Biochemist: The target is a thiol-disulfide isomerase, or thioredoxin, from Microbulbifer: MTIIRSVACLWLAAAISACSDGAGELATIDGESIEPSGKVLLVNYWAEWCKPCREEIPELNHLAGGDAGVQVVGVNYDQLPAATIAAQAAKLGIEFPVLAAEPAGRWGQPRPEVLPTTFIIGADGEWRQTLVGPQTEESLRAALKQSRL

The starting minibinder is: DEDDNTYYAKLTVNGKEEKYDIDAKDDDELYLKLIKIVKDLSKDEVKPGDKGTFDVEVTYEEDGKEVTKNFRIEARVMNPDDGPKFAIGQLEI

Computed backbone of the complex, before any changes:
Amino acid sequence: MTIIRSVACLWLAAAISACSDGAGELATIDGESIEPSGKVLLVNYWAEWCKPCREEIPELNHLAGGDAGVQVVGVNYDQLPAATIAAQAAKLGIEFPVLAAEPAGRWGQPRPEVLPTTFIIGADGEWRQTLVGPQTEESLRAALKQSRL
Amino acid sequence: DEDDNTYYAKLTVNGKEEKYDIDAKDDDELYLKLIKIVKDLSKDEVKPGDKGTFDVEVTYEEDGKEVTKNFRIEARVMNPDDGPKFAIGQLEI
Repeated sequence: MTIIRSVACLWLAAAISACSDGAGELATIDGESIEPSGKVLLVNYWAEWCKPCREEIPELNHLAGGDAGVQVVGVNYDQLPAATIAAQAAKLGIEFPVLAAEPAGRWGQPRPEVLPTTFIIGADGEWRQTLVGPQTEESLRAALKQSRL
Repeated sequence: DEDDNTYYAKLTVNGKEEKYDIDAKDDDELYLKLIKIVKDLSKDEVKPGDKGTFDVEVTYEEDGKEVTKNFRIEARVMNPDDGPKFAIGQLEI
């Protein structure tokens, strides 16, 4: 009387924990991503109701179109759905990419307390400066130079 | 701080002039202090869609000359739990 013991196949369910890569690409409202590697990043916080935000957008557009070493991205301060943000951005004449979500805590800086606010992020991904209030292309370039960028 | 500039702000609230002496090292610090003053003047009871406009005249000395600038602070309540949101811009005309 031979008792054959069944070999239990151990199914190792590999619960592959997604590696936390909390730094990296920036998702945009149009379903694309931005890799800011090797570029200075300007993060511009705006809202549709913010008149001084609207007034600075042409300056930001011109800077973004004229400087291959600088990436400009917009952040909607009202944290609206992507379709709403896209409609507002088009209405305001924003020509630079707009992020899909507010990048809270990404650069270790508090949420802006006033609009417009622009973060200057170095090519290394580190915060360099916060600019409070409306900017011109001239003031943005001066701030980049002051930040040694 | 003794290295700060002194800014003399006149703020119009409900048709009344309020005056503040503000020490700030630069324009960014000035703007943040102006926003704090406006926050402190705002009522605690807010509703979605509430908005305000605050005109500010700022006078200071620069290189021995008196300089005057005019700003508008706009406040908007989108979500009462977040409180008012603020924008600041210079009045040019």

Structural biologist: Every structure and binding outcome we discuss is a computational prediction, not a measurement.

Biochemist: Judge the Arg76Ser/Lys85Leu variant: does binding to the target drop?

Structural biologist: Yes, predicted binding drops sharply, so the starting design remains the running best. Binder Lys85, on strand 5, lies against target Trp49 and Tyr77 and forms a salt bridge with target Asp78. Leucine keeps the aromatic contacts and reaches target Glu113 and Leu115, but cannot pair with the acid. On binder strand 4, Ser76 still touches target Trp49, though with less surface to offer than arginine. Either change could be costly.

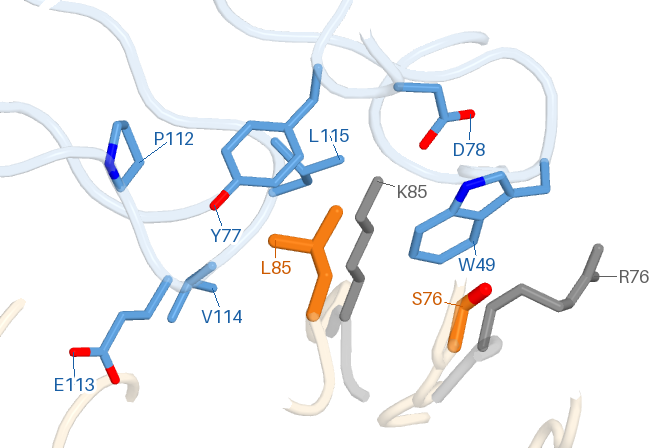
Lys85Leu and Arg76Ser, with old side chains gray, new ones orange, and target residues, including Trp49, Tyr77 and Asp78, blue. Here and below, any dashes link polar atoms that lie close in one sampled model; the text goes by what most predictions agree on, which may be fewer bonds.

Biochemist: Does the Arg76Met/Ala87Ile variant bind more tightly than the running best?

Structural biologist: No, it is predicted to bind far less tightly. Binder Ala87, on strand 5, nestles against target Trp49, Cys50 and Leu115, where a branched isoleucine may be too bulky. The variant cannot be placed reliably on the target, however, so neither new side chain has contacts to interpret.

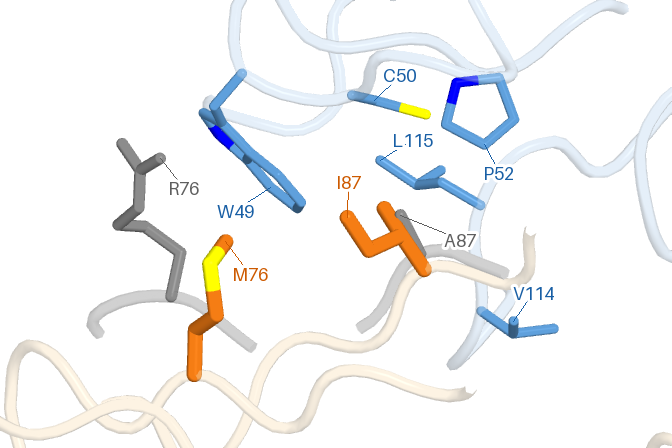
Ala87Ile and Arg76Met with target Trp49, Cys50 and Leu115.

Biochemist: What happens to affinity when Asp28Asn/Ile35Val is introduced?

Structural biologist: Predicted affinity rises, and this becomes the running best. Both positions are on binder helix 1. Asp28 touches target Val132 and hydrogen-bonds to its backbone; asparagine does the same and also bonds to the backbone of target Thr130. Its amide can donate hydrogen bonds, unlike a carboxylate, which plausibly helps. The smaller binder Val35 still meets target Val114 and may contribute too.

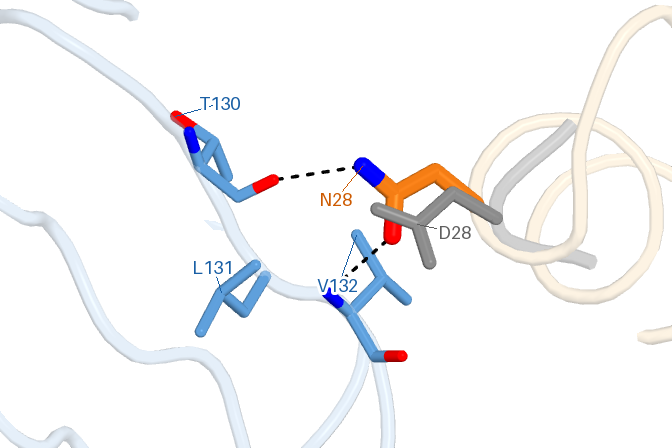
Asp28Asn with target Thr130, Leu131 and Val132.

Biochemist: Does Val35Ile/Lys85Glu push affinity up or down?

Structural biologist: Down, by the prediction. Binder Glu85 still rests against target Trp49 and Tyr77, but puts a negative charge beside target Asp78, probably turning attraction into repulsion. Binder position 35 returns to isoleucine and keeps its contact with target Val114, though that reversal could share the blame.

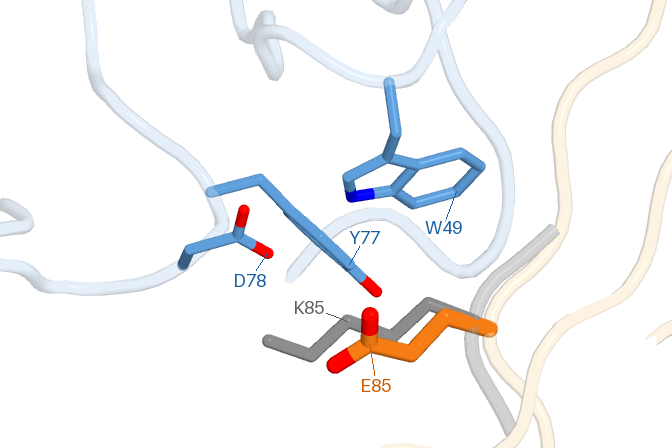
Lys85Glu with target Trp49, Tyr77 and Asp78.

Biochemist: Judge Tyr31Leu/Gly89Ile: does binding drop?

Structural biologist: Yes, modelled binding drops steeply. On binder helix 1, Tyr31 covers target Val132 and Gly133, whereas leucine reaches only Val132. On strand 5, binder Gly89 merely grazes target Pro52 and Pro134; isoleucine meets target Val114 and makes a backbone hydrogen bond with target Leu115. But the binder shifts: its Phe86 loses its own backbone bond to Leu115, and its Lys85 leaves target Trp49 and Tyr77. The new contacts seem a poor trade.

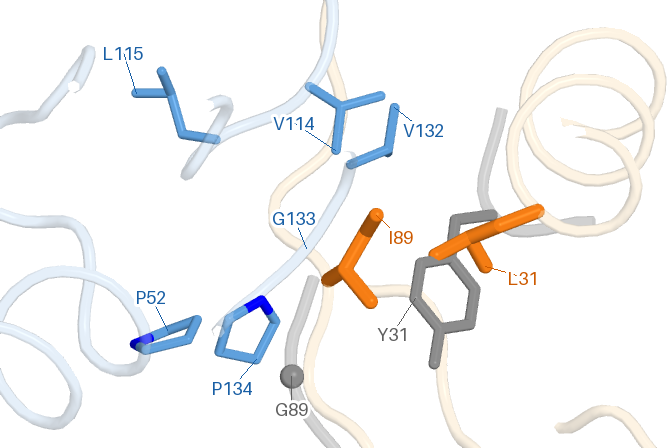
Gly89Ile and Tyr31Leu with target Val114, Leu115, Val132 and Gly133.

Biochemist: Does Ser42Val/Arg76Tyr bind more tightly than the running best?

Structural biologist: Yes, more tightly in the prediction, and both mutations are carried forward. Binder Tyr76 lies against target Trp49 as arginine did, and its ring may suit the indole better. Binder Lys51 now also touches Trp49 and hydrogen-bonds to its backbone, despite nearing the positive target Arg54. Binder position 42, in a loop, has no consistent target contact as serine or valine, but an indirect contribution remains possible.

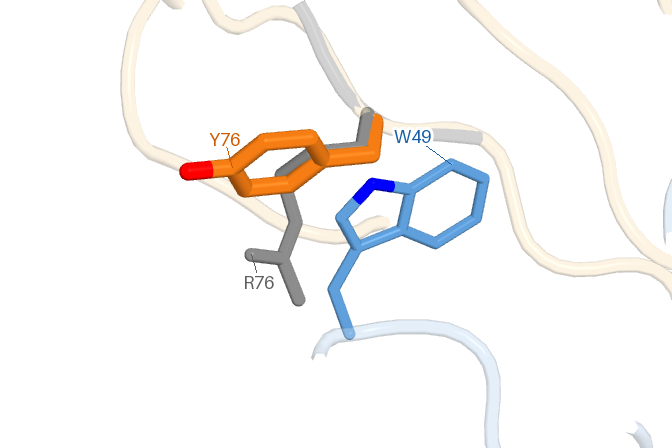
Arg76Tyr with target Trp49.

Biochemist: What happens to affinity with Tyr31Ile/Ile88Met?

Structural biologist: Computed affinity falls. Binder Ile31 keeps target Val132 but loses Gly133, as leucine did. On binder strand 5, Met88 retains the backbone bond to target Leu115, while its side chain exchanges target Val114 for Pro134. Binder Leu32 also loses Val114, and binder Lys51 loses target Trp49. Gains elsewhere, including a salt bridge from binder Lys39 to target Glu113, apparently do not compensate.

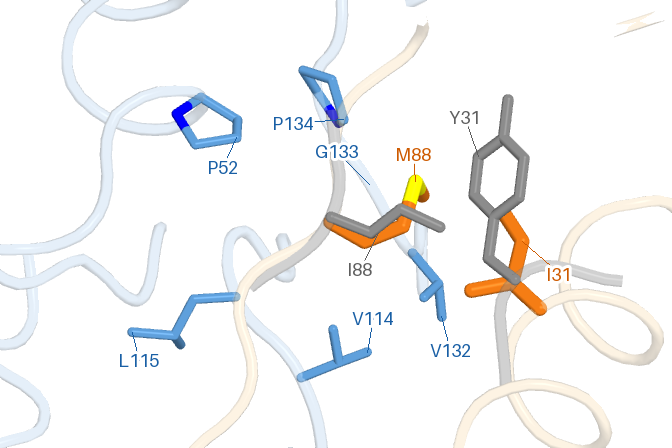
Ile88Met and Tyr31Ile with target Val114, Val132, Gly133 and Pro134.

Biochemist: In your opinion, does Leu32Phe/Lys85Met move affinity up or down?

Structural biologist: Far down, as modelled. Binder Leu32, on helix 1, sits against target Val114 and Val132, which the larger phenylalanine only brushes. Binder Met85 mimics lysine's long nonpolar stem against target Trp49 and Tyr77, but has no charge for target Asp78. Binder Lys51 also leaves Trp49. Poorer packing and the missing salt bridge may both matter.

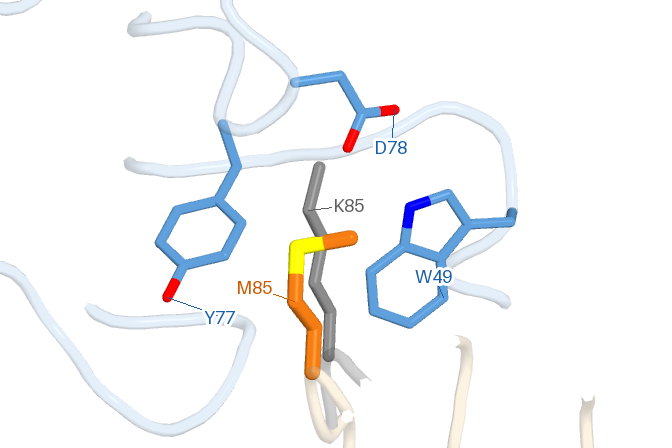
Lys85Met with target Trp49, Tyr77 and Asp78.

Biochemist: Judge Asn28Trp/Val35Phe: does binding drop?

Structural biologist: Yes, a large drop is predicted. Binder Trp28 leans on target Thr130 and Val132 without asparagine's hydrogen bonds to their backbone. Binder Phe35 still meets target Val114, but binder Tyr31 loses target Gly133 and binder Leu32 loses Val114. The bulky rings may keep helix 1 from seating closely.

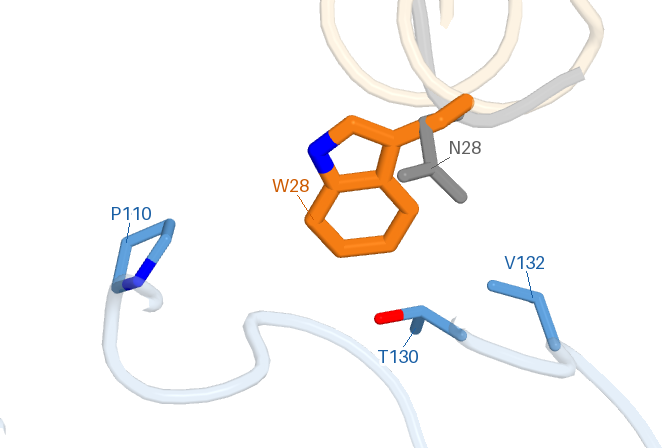
Asn28Trp with target Pro110, Thr130 and Val132, the old binder laid onto the new pose.

Biochemist: Does Lys85Gln/Phe86Ile bind more tightly than the running best?

Structural biologist: No, it is expected to bind much less tightly. Binder Gln85 stays against target Trp49 and Tyr77 and hydrogen-bonds to the tyrosine, but gives up the bridge to target Asp78. Binder Ile86 preserves phenylalanine's backbone bond to target Leu115 and adds contact with target Val114, while binder Leu32 and Lys51 lose Val114 and Trp49, respectively. A neutral hydrogen bond may be no substitute for the charge pair.

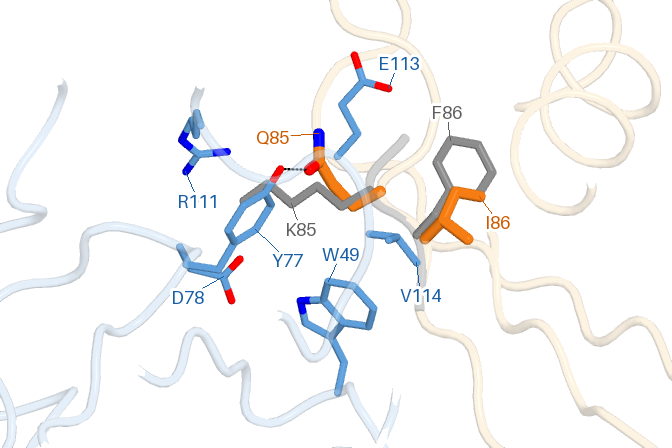
Lys85Gln and Phe86Ile with target Trp49, Tyr77, Asp78 and Val114.

Biochemist: What happens to affinity when Ala87Ile/Ile88Met is introduced?

Structural biologist: Predicted affinity falls a long way. Binder Ile87 touches target Trp49, Cys50, Pro52 and Leu115, just as alanine does in the running best, so the extra bulk finds no new partner. Binder Met88 keeps its backbone bond but leaves target Val114 for Val132 and Gly133, and binder helix 1 loses some packing against those residues. Larger strand side chains may crowd the helix away.

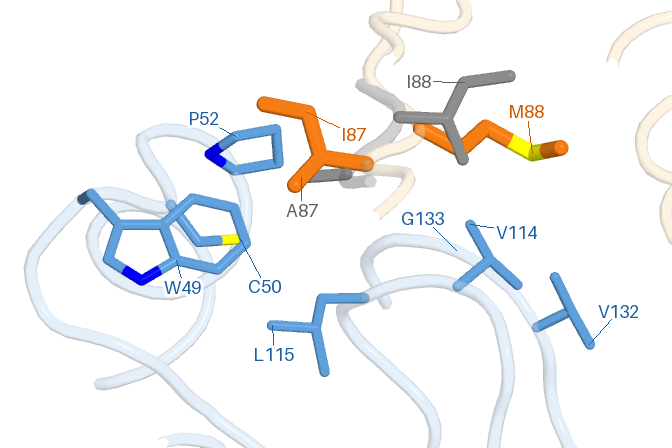
Ala87Ile and Ile88Met with target Trp49, Cys50, Leu115 and Val132.

Biochemist: Which way does Glu74Lys/Tyr76Trp push affinity?

Structural biologist: Down, according to the prediction. Binder Glu74, on strand 4, touches the target's Lys51 and hydrogen-bonds to its backbone. Lysine cannot accept such a bond, and it only skims target Trp49. Binder Trp76 contacts Trp49 as tyrosine did, but the binder's own Lys51 lets go of it. The charge reversal is a plausible cause, though it is not isolated.

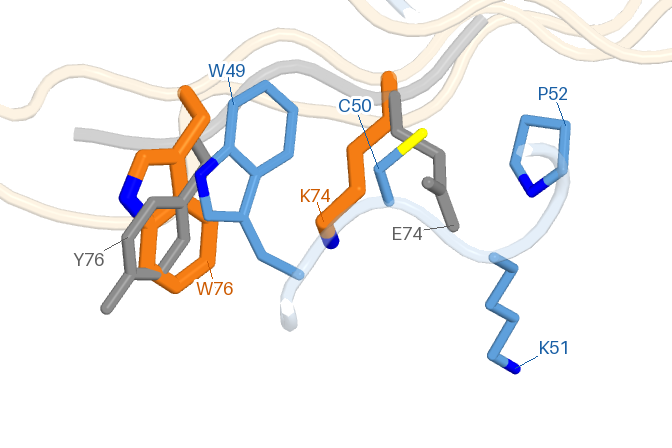
Glu74Lys and Tyr76Trp with target Trp49 and Lys51.

Biochemist: Judge Lys85Pro/Ile88Asp: does binding drop?

Structural biologist: Yes, computed binding drops greatly. No dependable arrangement of the complex emerges, so I can only infer why. Proline removes the binder's partner for target Asp78 and may distort strand 5, while aspartate puts a charge where binder Ile88 met the nonpolar target Val114.

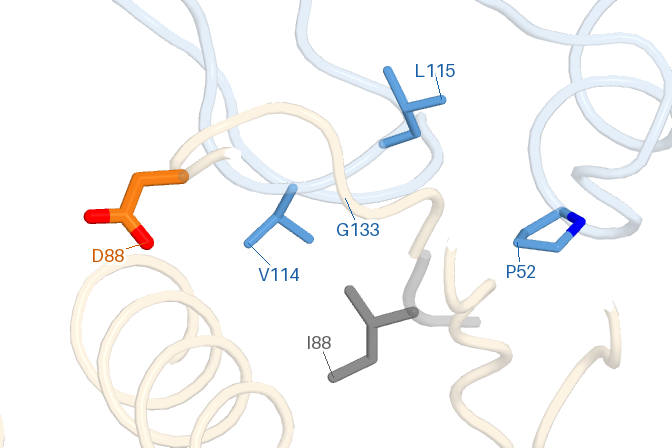
Ile88Asp with target Val114 and Leu115, the variant laid onto the earlier design's pose.

Biochemist: Does Lys51Val/Phe86Lys bind more tightly than the running best?

Structural biologist: No, far less tightly by the prediction, and its placement is too uncertain to read contacts from. On binder strand 3, valine's side chain cannot reproduce Lys51's hydrogen bond to target Trp49. Binder Phe86 bonds to target Leu115 through its backbone, which lysine could also do, so any harm there may come from losing the ring's support for the strand.

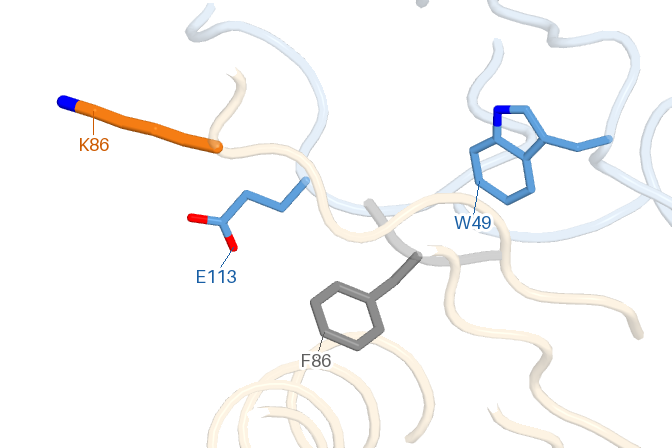
Phe86Lys with target Trp49 and Glu113, the variant laid onto the earlier design's pose.

Biochemist: What happens to affinity with Asn28Phe/Lys85Thr?

Structural biologist: Modelled affinity falls sharply. Binder Phe28 touches target Leu131 and Val132 but forfeits asparagine's hydrogen bonds to the target backbone. Binder Thr85 keeps target Trp49 and Tyr77 without bridging to Asp78. Binder Leu32 and Lys51 lose contacts too. At both mutated sites, simple contact replaces specific polar pairing, which probably explains the decline.

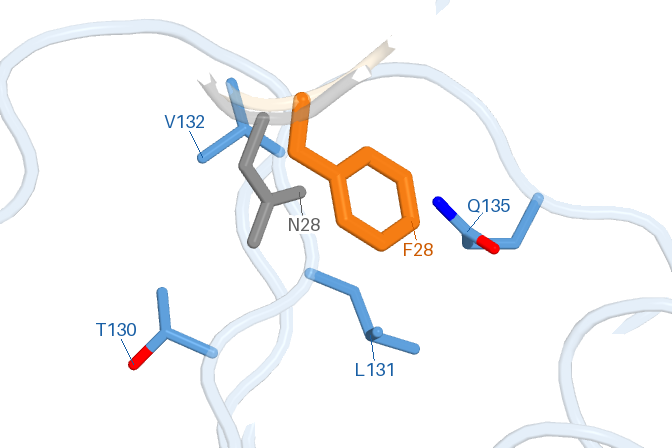
Asn28Phe with target Thr130, Leu131 and Val132.

Biochemist: Which design is best overall?

Structural biologist: The Asp28Asn/Ile35Val/Ser42Val/Arg76Tyr variant, which has a confidently modelled interface and is predicted to bind better than the start: DEDDNTYYAKLTVNGKEEKYDIDAKDDNELYLKLVKIVKDLVKDEVKPGDKGTFDVEVTYEEDGKEVTKNFRIEAYVMNPDDGPKFAIGQLEI

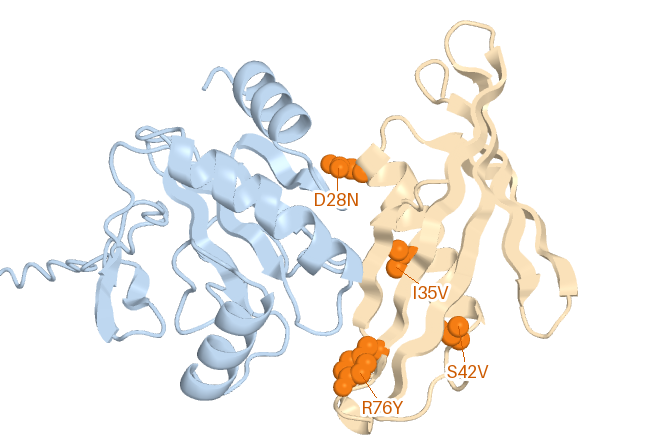
The final complex, with the target pale blue, the binder pale orange, and side chains that differ from the start as orange spheres.

Biochemist: What does this target want from a binder?

Structural biologist: The mutations come in pairs, so individual preferences are inferences. The predictions favor a binder strand whose Phe86 and Ile88 make backbone bonds with target Leu115, with a small Ala87 between them and Ile88 against target Val114. Around target Trp49 they favor binder Tyr76, Lys51 and Lys85, the last also pairing with target Asp78, and they favor binder Glu74 beside target Lys51.

On binder helix 1, they favor Asn28 bonding to the backbone of target Thr130 and Val132, Tyr31 covering target Val132 and Gly133, and modest aliphatic side chains at 32 and 35 against target Val114. They disfavor variants with large rings at binder positions 28, 32 or 35, added bulk at 87 or 89, a charge at 86 or 88, or no positive charge at 85.